Substitutions in an antibody Fv against an Aha1-like domain

A tryptophan on a helix, with acidic residues nearby, marks the binding site on the target, an Activator of Hsp90 ATPase homologue 1/2-like C-terminal domain-containing protein. All structures and substitution effects are computed rather than measured.

Target sequence: MVNYVINAPPGIQEFIITRIFNESRGIVFKTVTDPLLVPQWWGPSRLTTKVHKMVVTPGGSWRFLQWDEGGKEYGFHGVYHDVVIPDRLVYTMEFEGLPGHASLVIDKFTEQDRKTTMTSKTIFQSIEDRDQMLQWGMEEGTSETTKRLNELLAKNEFKNKLKKEGLLE

Starting Fv: VH: QVQLVQSGAEVKKPGASVKVSCKASGYTITSYAINWVRQATGQGLEWMGWIIPQIDKAGYAQKFQGRVTMTRNTSISTAYMELSSLRSEDTAVYYCARFYYFGIGLGFGYWGQGTTVTVSS VL: QSVLTQPPSVSAAPGQKVTISCSGSSSNIGRFFVSWYQQLPGTAPKLLIYDADSRPSGIPDRFSGSKSGTSATLGITGLQTGDEADYYCGTLDLSGIPKTVFGGGTKLTVL

Numbering runs sequentially along each chain and follows no antibody scheme. Binder residues are labelled heavy-chain or light-chain; all others, including that tryptophan, Trp136, belong to the target. Each round modifies the reference, the best design so far, and only predicted improvements are carried forward.

In round 1, heavy-chain Tyr32Phe is predicted to be strongly affinity-lowering. The tyrosine lies against Trp136, Gly137 and Glu140 and hydrogen-bonds to Glu140. The variant cannot be placed reliably, but phenylalanine lacks only the hydroxyl, which suggests that this bond matters.

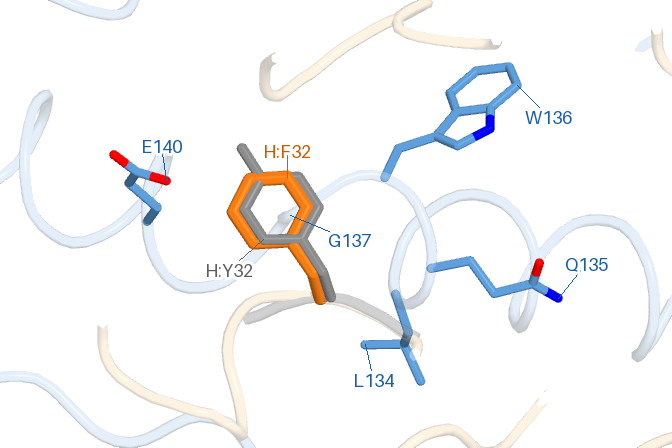
Heavy-chain Tyr32Phe, with the old side chain gray, the new one orange, and target residues including Trp136 and Glu140 blue. Only one of the repeated predictions is pictured each time, with dashes for its possible hydrogen bonds; a bond that most other predictions lack is treated as absent in the text.

With heavy-chain Trp50Thr and light-chain Gly96Lys introduced in round 2, predicted affinity falls. The tryptophan rests on Gln135, whereas the glycine has no stable contact. Loss of the broad ring is a plausible cause, but the new pose is uncertain and the substitutions are not separated.

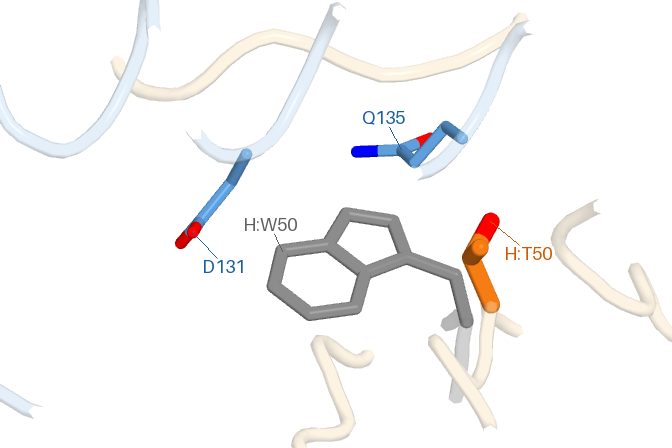
Heavy-chain Trp50Thr beside Asp131 and Gln135.

With heavy-chain Ser31Arg in round 3, the binder is expected to hold the target less firmly. The serine hydrogen-bonds to the backbones of Gly137 and Glu140. A long arginine may disturb this close approach, although no dependable pose shows how.

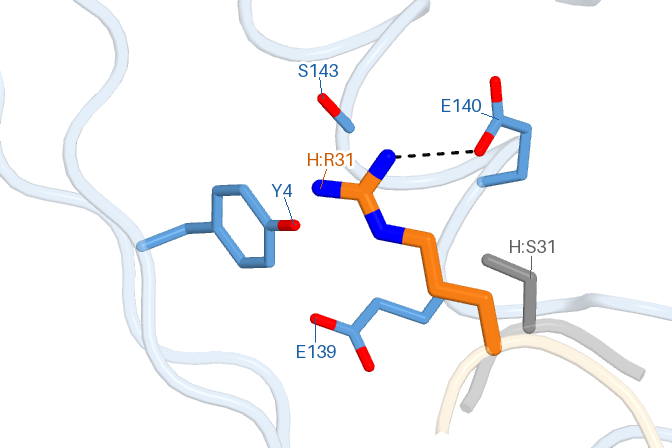
Heavy-chain Ser31Arg near Tyr4, Glu139 and Glu140.

Round 4 combines heavy-chain Tyr32Trp with light-chain Arg31Leu, giving a far worse predicted binder than the reference. Both replace hydrogen-bonding side chains, directed at Glu140 and His101 respectively. Either loss could contribute, and the new contacts are unresolved.

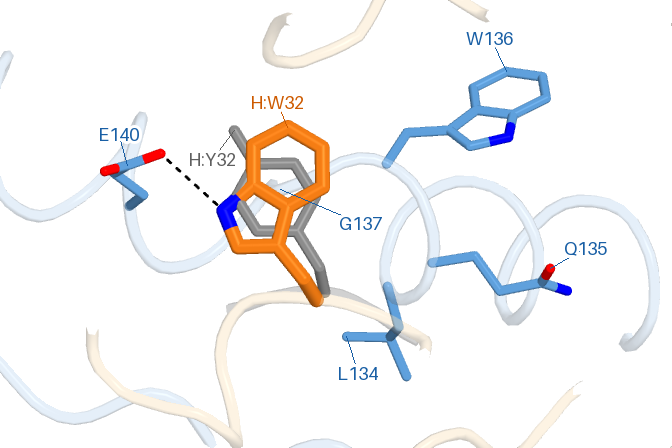
Heavy-chain Tyr32Trp with Trp136, Gly137 and Glu140.

In round 5, the light-chain Arg31Tyr variant, modelled with the target, appears to be a much weaker binder. Arginine hydrogen-bonds to His101, and a stiffer, neutral tyrosine may be unable to reproduce that interaction. Where the tyrosine sits is uncertain.

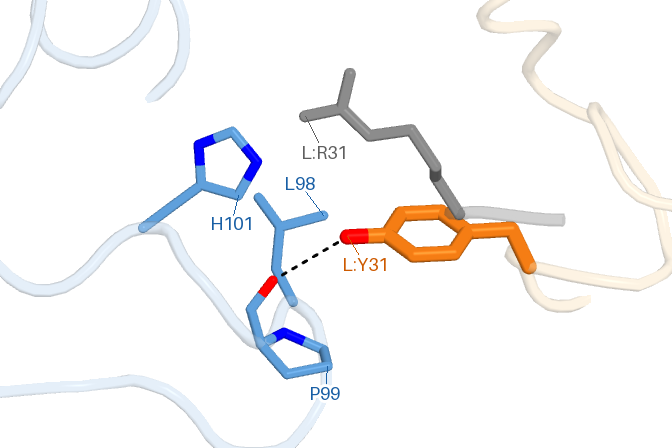
Light-chain Arg31Tyr near Leu98, Pro99 and His101.

Given heavy-chain Phe99Glu and light-chain Arg31Lys in round 6, the Fv is predicted to bind far less strongly. Glutamate puts a charge where an aromatic ring meets Trp136, while lysine stays positive but has less reach toward His101. No reliable pose emerges, and neither effect is isolated.

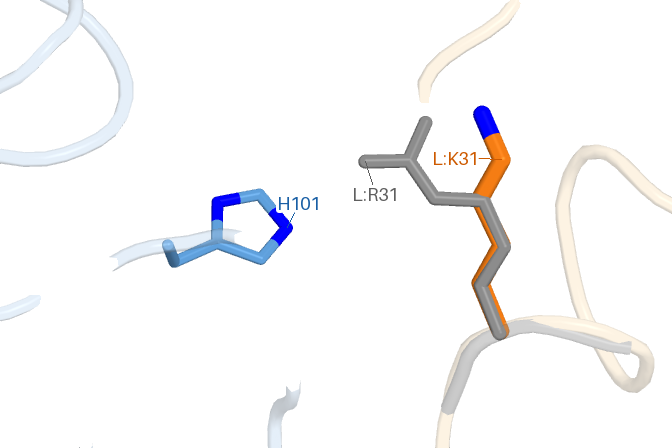
Light-chain Arg31Lys near His101, with the variant laid onto the earlier design's pose.

In round 7, heavy-chain Ser31His is predicted to be affinity-enhancing and becomes the reference. Histidine trades the serine's hydrogen bonds for packing against Glu139 and Glu140, and heavy-chain Phe102 gains contact with Met133 and Trp136. The added packing may outweigh further lost hydrogen bonds, from heavy-chain Thr30 to Glu139 and heavy-chain Gly103 to Trp136.

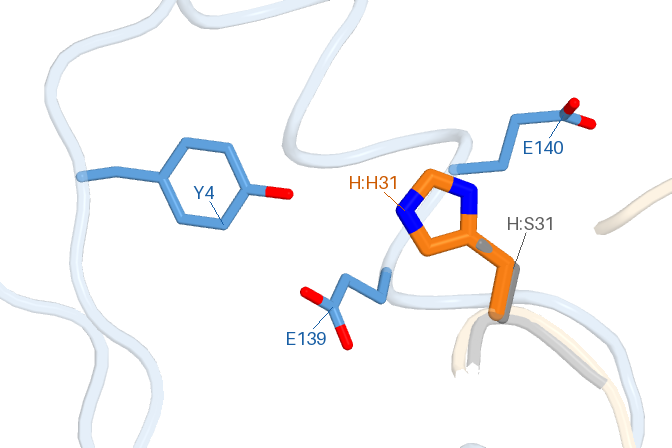
Heavy-chain Ser31His with Tyr4, Glu139 and Glu140.

With heavy-chain Gln54Arg introduced in round 8, predicted affinity rises sharply, and the substitution is kept. The glutamine in CDR-H2 only grazes Ile6 and Glu139, whereas arginine forms a salt bridge with Glu139. Its length and positive charge appear well matched to this acidic part of the site.

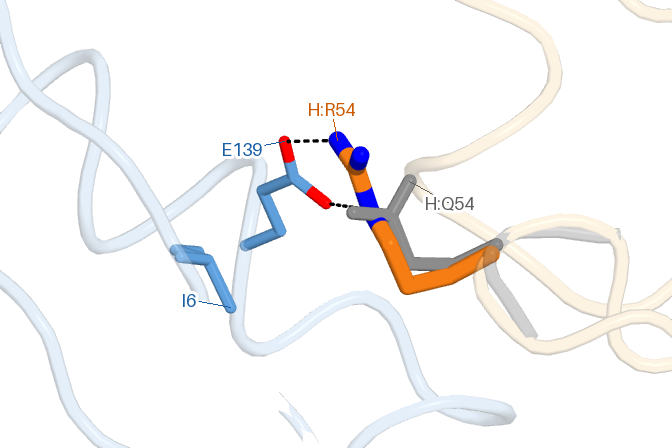
Heavy-chain Gln54Arg with Ile6 and Glu139.

With heavy-chain His31Ser and heavy-chain Gly103Leu in round 9, the binder is expected to hold the target more firmly, and both are carried forward. The restored serine makes only light contact, but heavy-chain Thr30 regains its bond to Glu139. In CDR-H3, where glycine merely brushes Tyr74 and Phe95, leucine nestles against Phe76, Phe95 and Met133 and forms a backbone hydrogen bond with Trp136. Filling this hydrophobic patch is a plausible explanation, though the leucine is never tested alone.

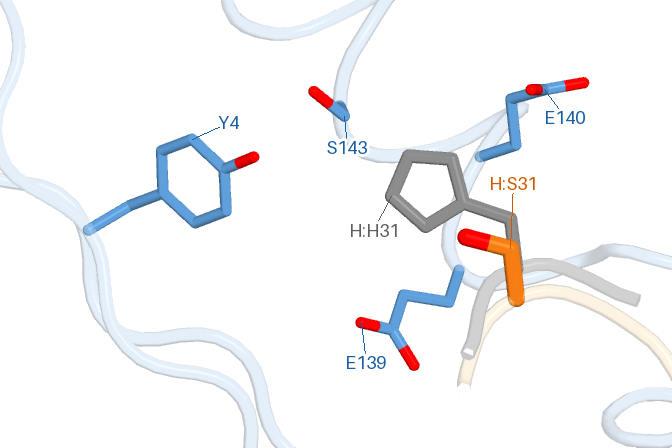
Heavy-chain His31Ser near Tyr4, Glu139 and Glu140.

Round 10 pairs heavy-chain Ser31Phe with heavy-chain Ile104Pro, giving a predicted binder about as good as the reference, which stays in place. Phenylalanine adds packing against Glu139, Glu140 and Ser143. Proline keeps the isoleucine's contact with Tyr74 but not Phe95, and heavy-chain Leu103 loses Phe76 and Met133. Gains and losses may cancel.

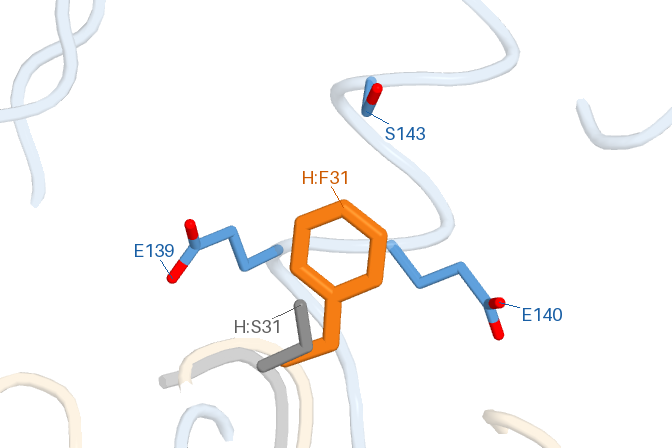
Heavy-chain Ser31Phe with Glu139, Glu140 and Ser143.

In round 11, the modelled light-chain Ser54Gln variant seems no different as a binder and is not kept. Serine skims Asp68, Lys72 and Tyr74, while the longer glutamine leans on Lys72. A neutral contact probably adds little to a lysine already paired with two light-chain aspartates.

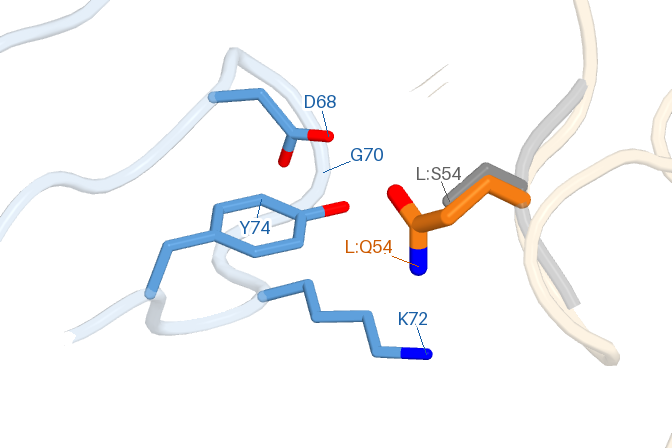
Light-chain Ser54Gln near Asp68, Lys72 and Tyr74.

Given heavy-chain Lys57Ser in round 12, the Fv is predicted to bind much less strongly. Lysine forms a salt bridge with Asp131, while the short, neutral serine finds no lasting partner. A new hydrogen bond from heavy-chain Arg54 to the Ile6 backbone apparently cannot compensate.

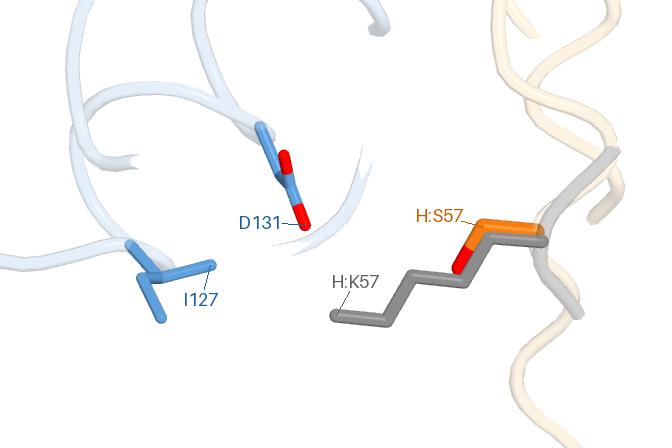
Heavy-chain Lys57Ser with Ile127 and Asp131.

In round 13, heavy-chain Leu106Val is predicted to be strongly affinity-lowering. Both side chains touch Trp136, so that contact alone does not explain the result. The shorter, beta-branched valine may shift CDR-H3 and its neighbours, since heavy-chain Ile104 loses Phe95 and light-chain Asp51 loses its salt bridge with Lys72.

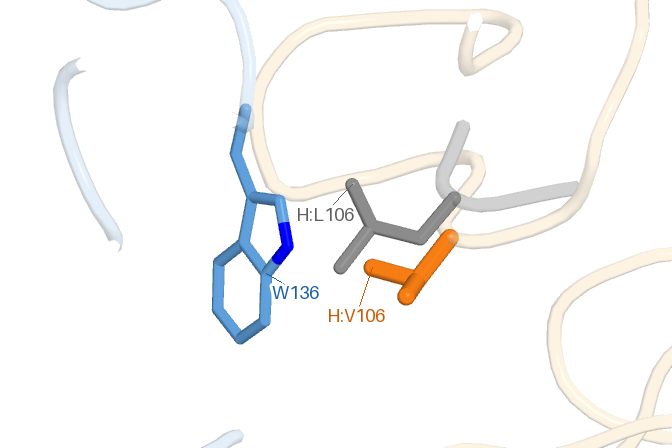
Heavy-chain Leu106Val beside Trp136.

With heavy-chain Ser31Phe and heavy-chain Ala33Tyr introduced in round 14, predicted affinity falls steeply. Phenylalanine makes the same contacts as in round 10. Tyrosine retains the alanine's packing and backbone bond with Gln135, but heavy-chain Trp50 loses contact with that residue. Crowding by tyrosine is a reasonable inference, although no variant isolates it.

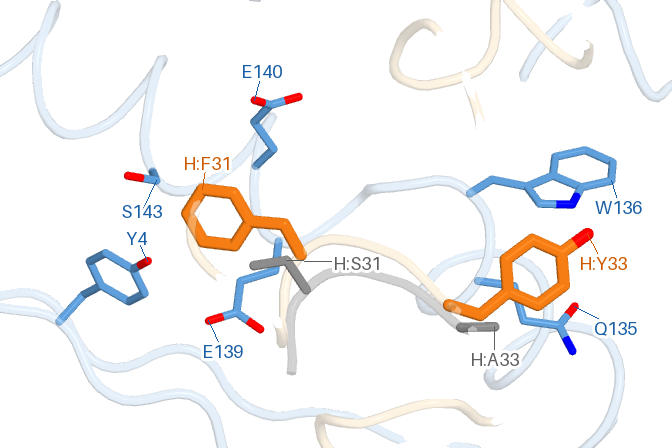
Heavy-chain Ser31Phe and Ala33Tyr with Gln135, Trp136, Glu139 and Glu140.

With light-chain Asp51Phe in round 15, the binder is expected to hold the target less firmly. Aspartate makes a salt bridge and a backbone hydrogen bond with Lys72, and also hydrogen-bonds to Tyr74. Phenylalanine instead lies against Lys72, Tyr74 and Phe95, which seems an inadequate replacement for the polar network.

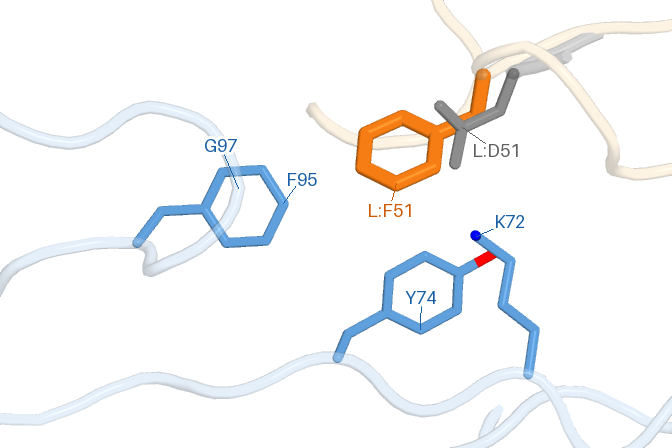
Light-chain Asp51Phe with Lys72, Tyr74 and Phe95.

In round 16, heavy-chain Arg54Asp gives a far worse predicted binder than the reference. Arginine contacts Leu134 and pairs with Glu139, whereas aspartate brings a negative charge close to that glutamate. Together with round 8, this suggests that charge governs the position, with positive preferred to neutral or negative.

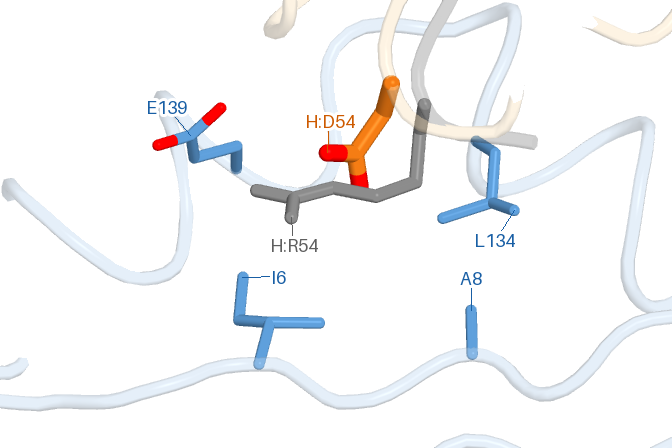
Heavy-chain Arg54Asp near Ile6, Leu134 and Glu139.

The best design overall is the round 9 variant, predicted to bind far more strongly than the start. It differs only by heavy-chain Gln54Arg and Gly103Leu, because heavy-chain position 31 has returned to serine.

Final Fv: VH: QVQLVQSGAEVKKPGASVKVSCKASGYTITSYAINWVRQATGQGLEWMGWIIPRIDKAGYAQKFQGRVTMTRNTSISTAYMELSSLRSEDTAVYYCARFYYFLIGLGFGYWGQGTTVTVSS VL: QSVLTQPPSVSAAPGQKVTISCSGSSSNIGRFFVSWYQQLPGTAPKLLIYDADSRPSGIPDRFSGSKSGTSATLGITGLQTGDEADYYCGTLDLSGIPKTVFGGGTKLTVL

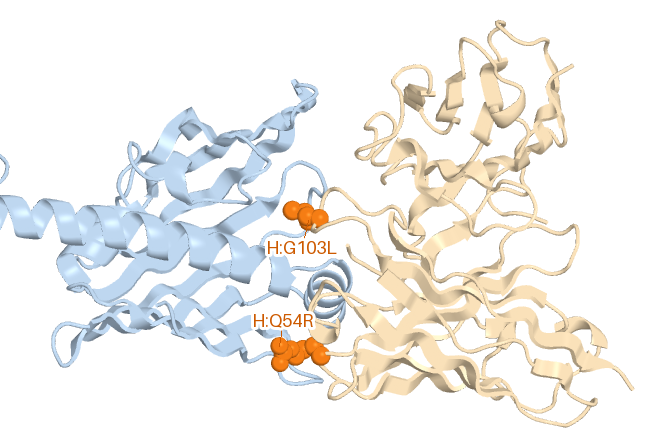
The whole final complex, with the target pale blue, the binder pale orange, and side chains that differ from the start as orange spheres.

The predictions favor a hydrophobic centre bordered by matched charges. Heavy-chain Tyr32, Phe99 and Leu106 and light-chain Leu92 surround Trp136, while heavy-chain Leu103 and Ile104 cover the patch around Phe95. At the border, the preferred residues are long and positive at heavy-chain 54 and 57, facing Glu139 and Asp131, and acidic at light-chain 51, facing Lys72. The models also favor keeping the hydroxyl of heavy-chain Tyr32 and the arginine at light-chain 31, although the latter's bond to His101 is not among the final contacts.

Changes to avoid, on the same predictions, are removing or reversing these charges, trading the polar network at Lys72 for an aromatic ring, shortening heavy-chain Leu106 to valine, and placing arginine at heavy-chain 31. Less certainly, because the evidence comes from paired substitutions, Gln135 seems best served by a small residue at heavy-chain 33 and a broad ring at heavy-chain 50.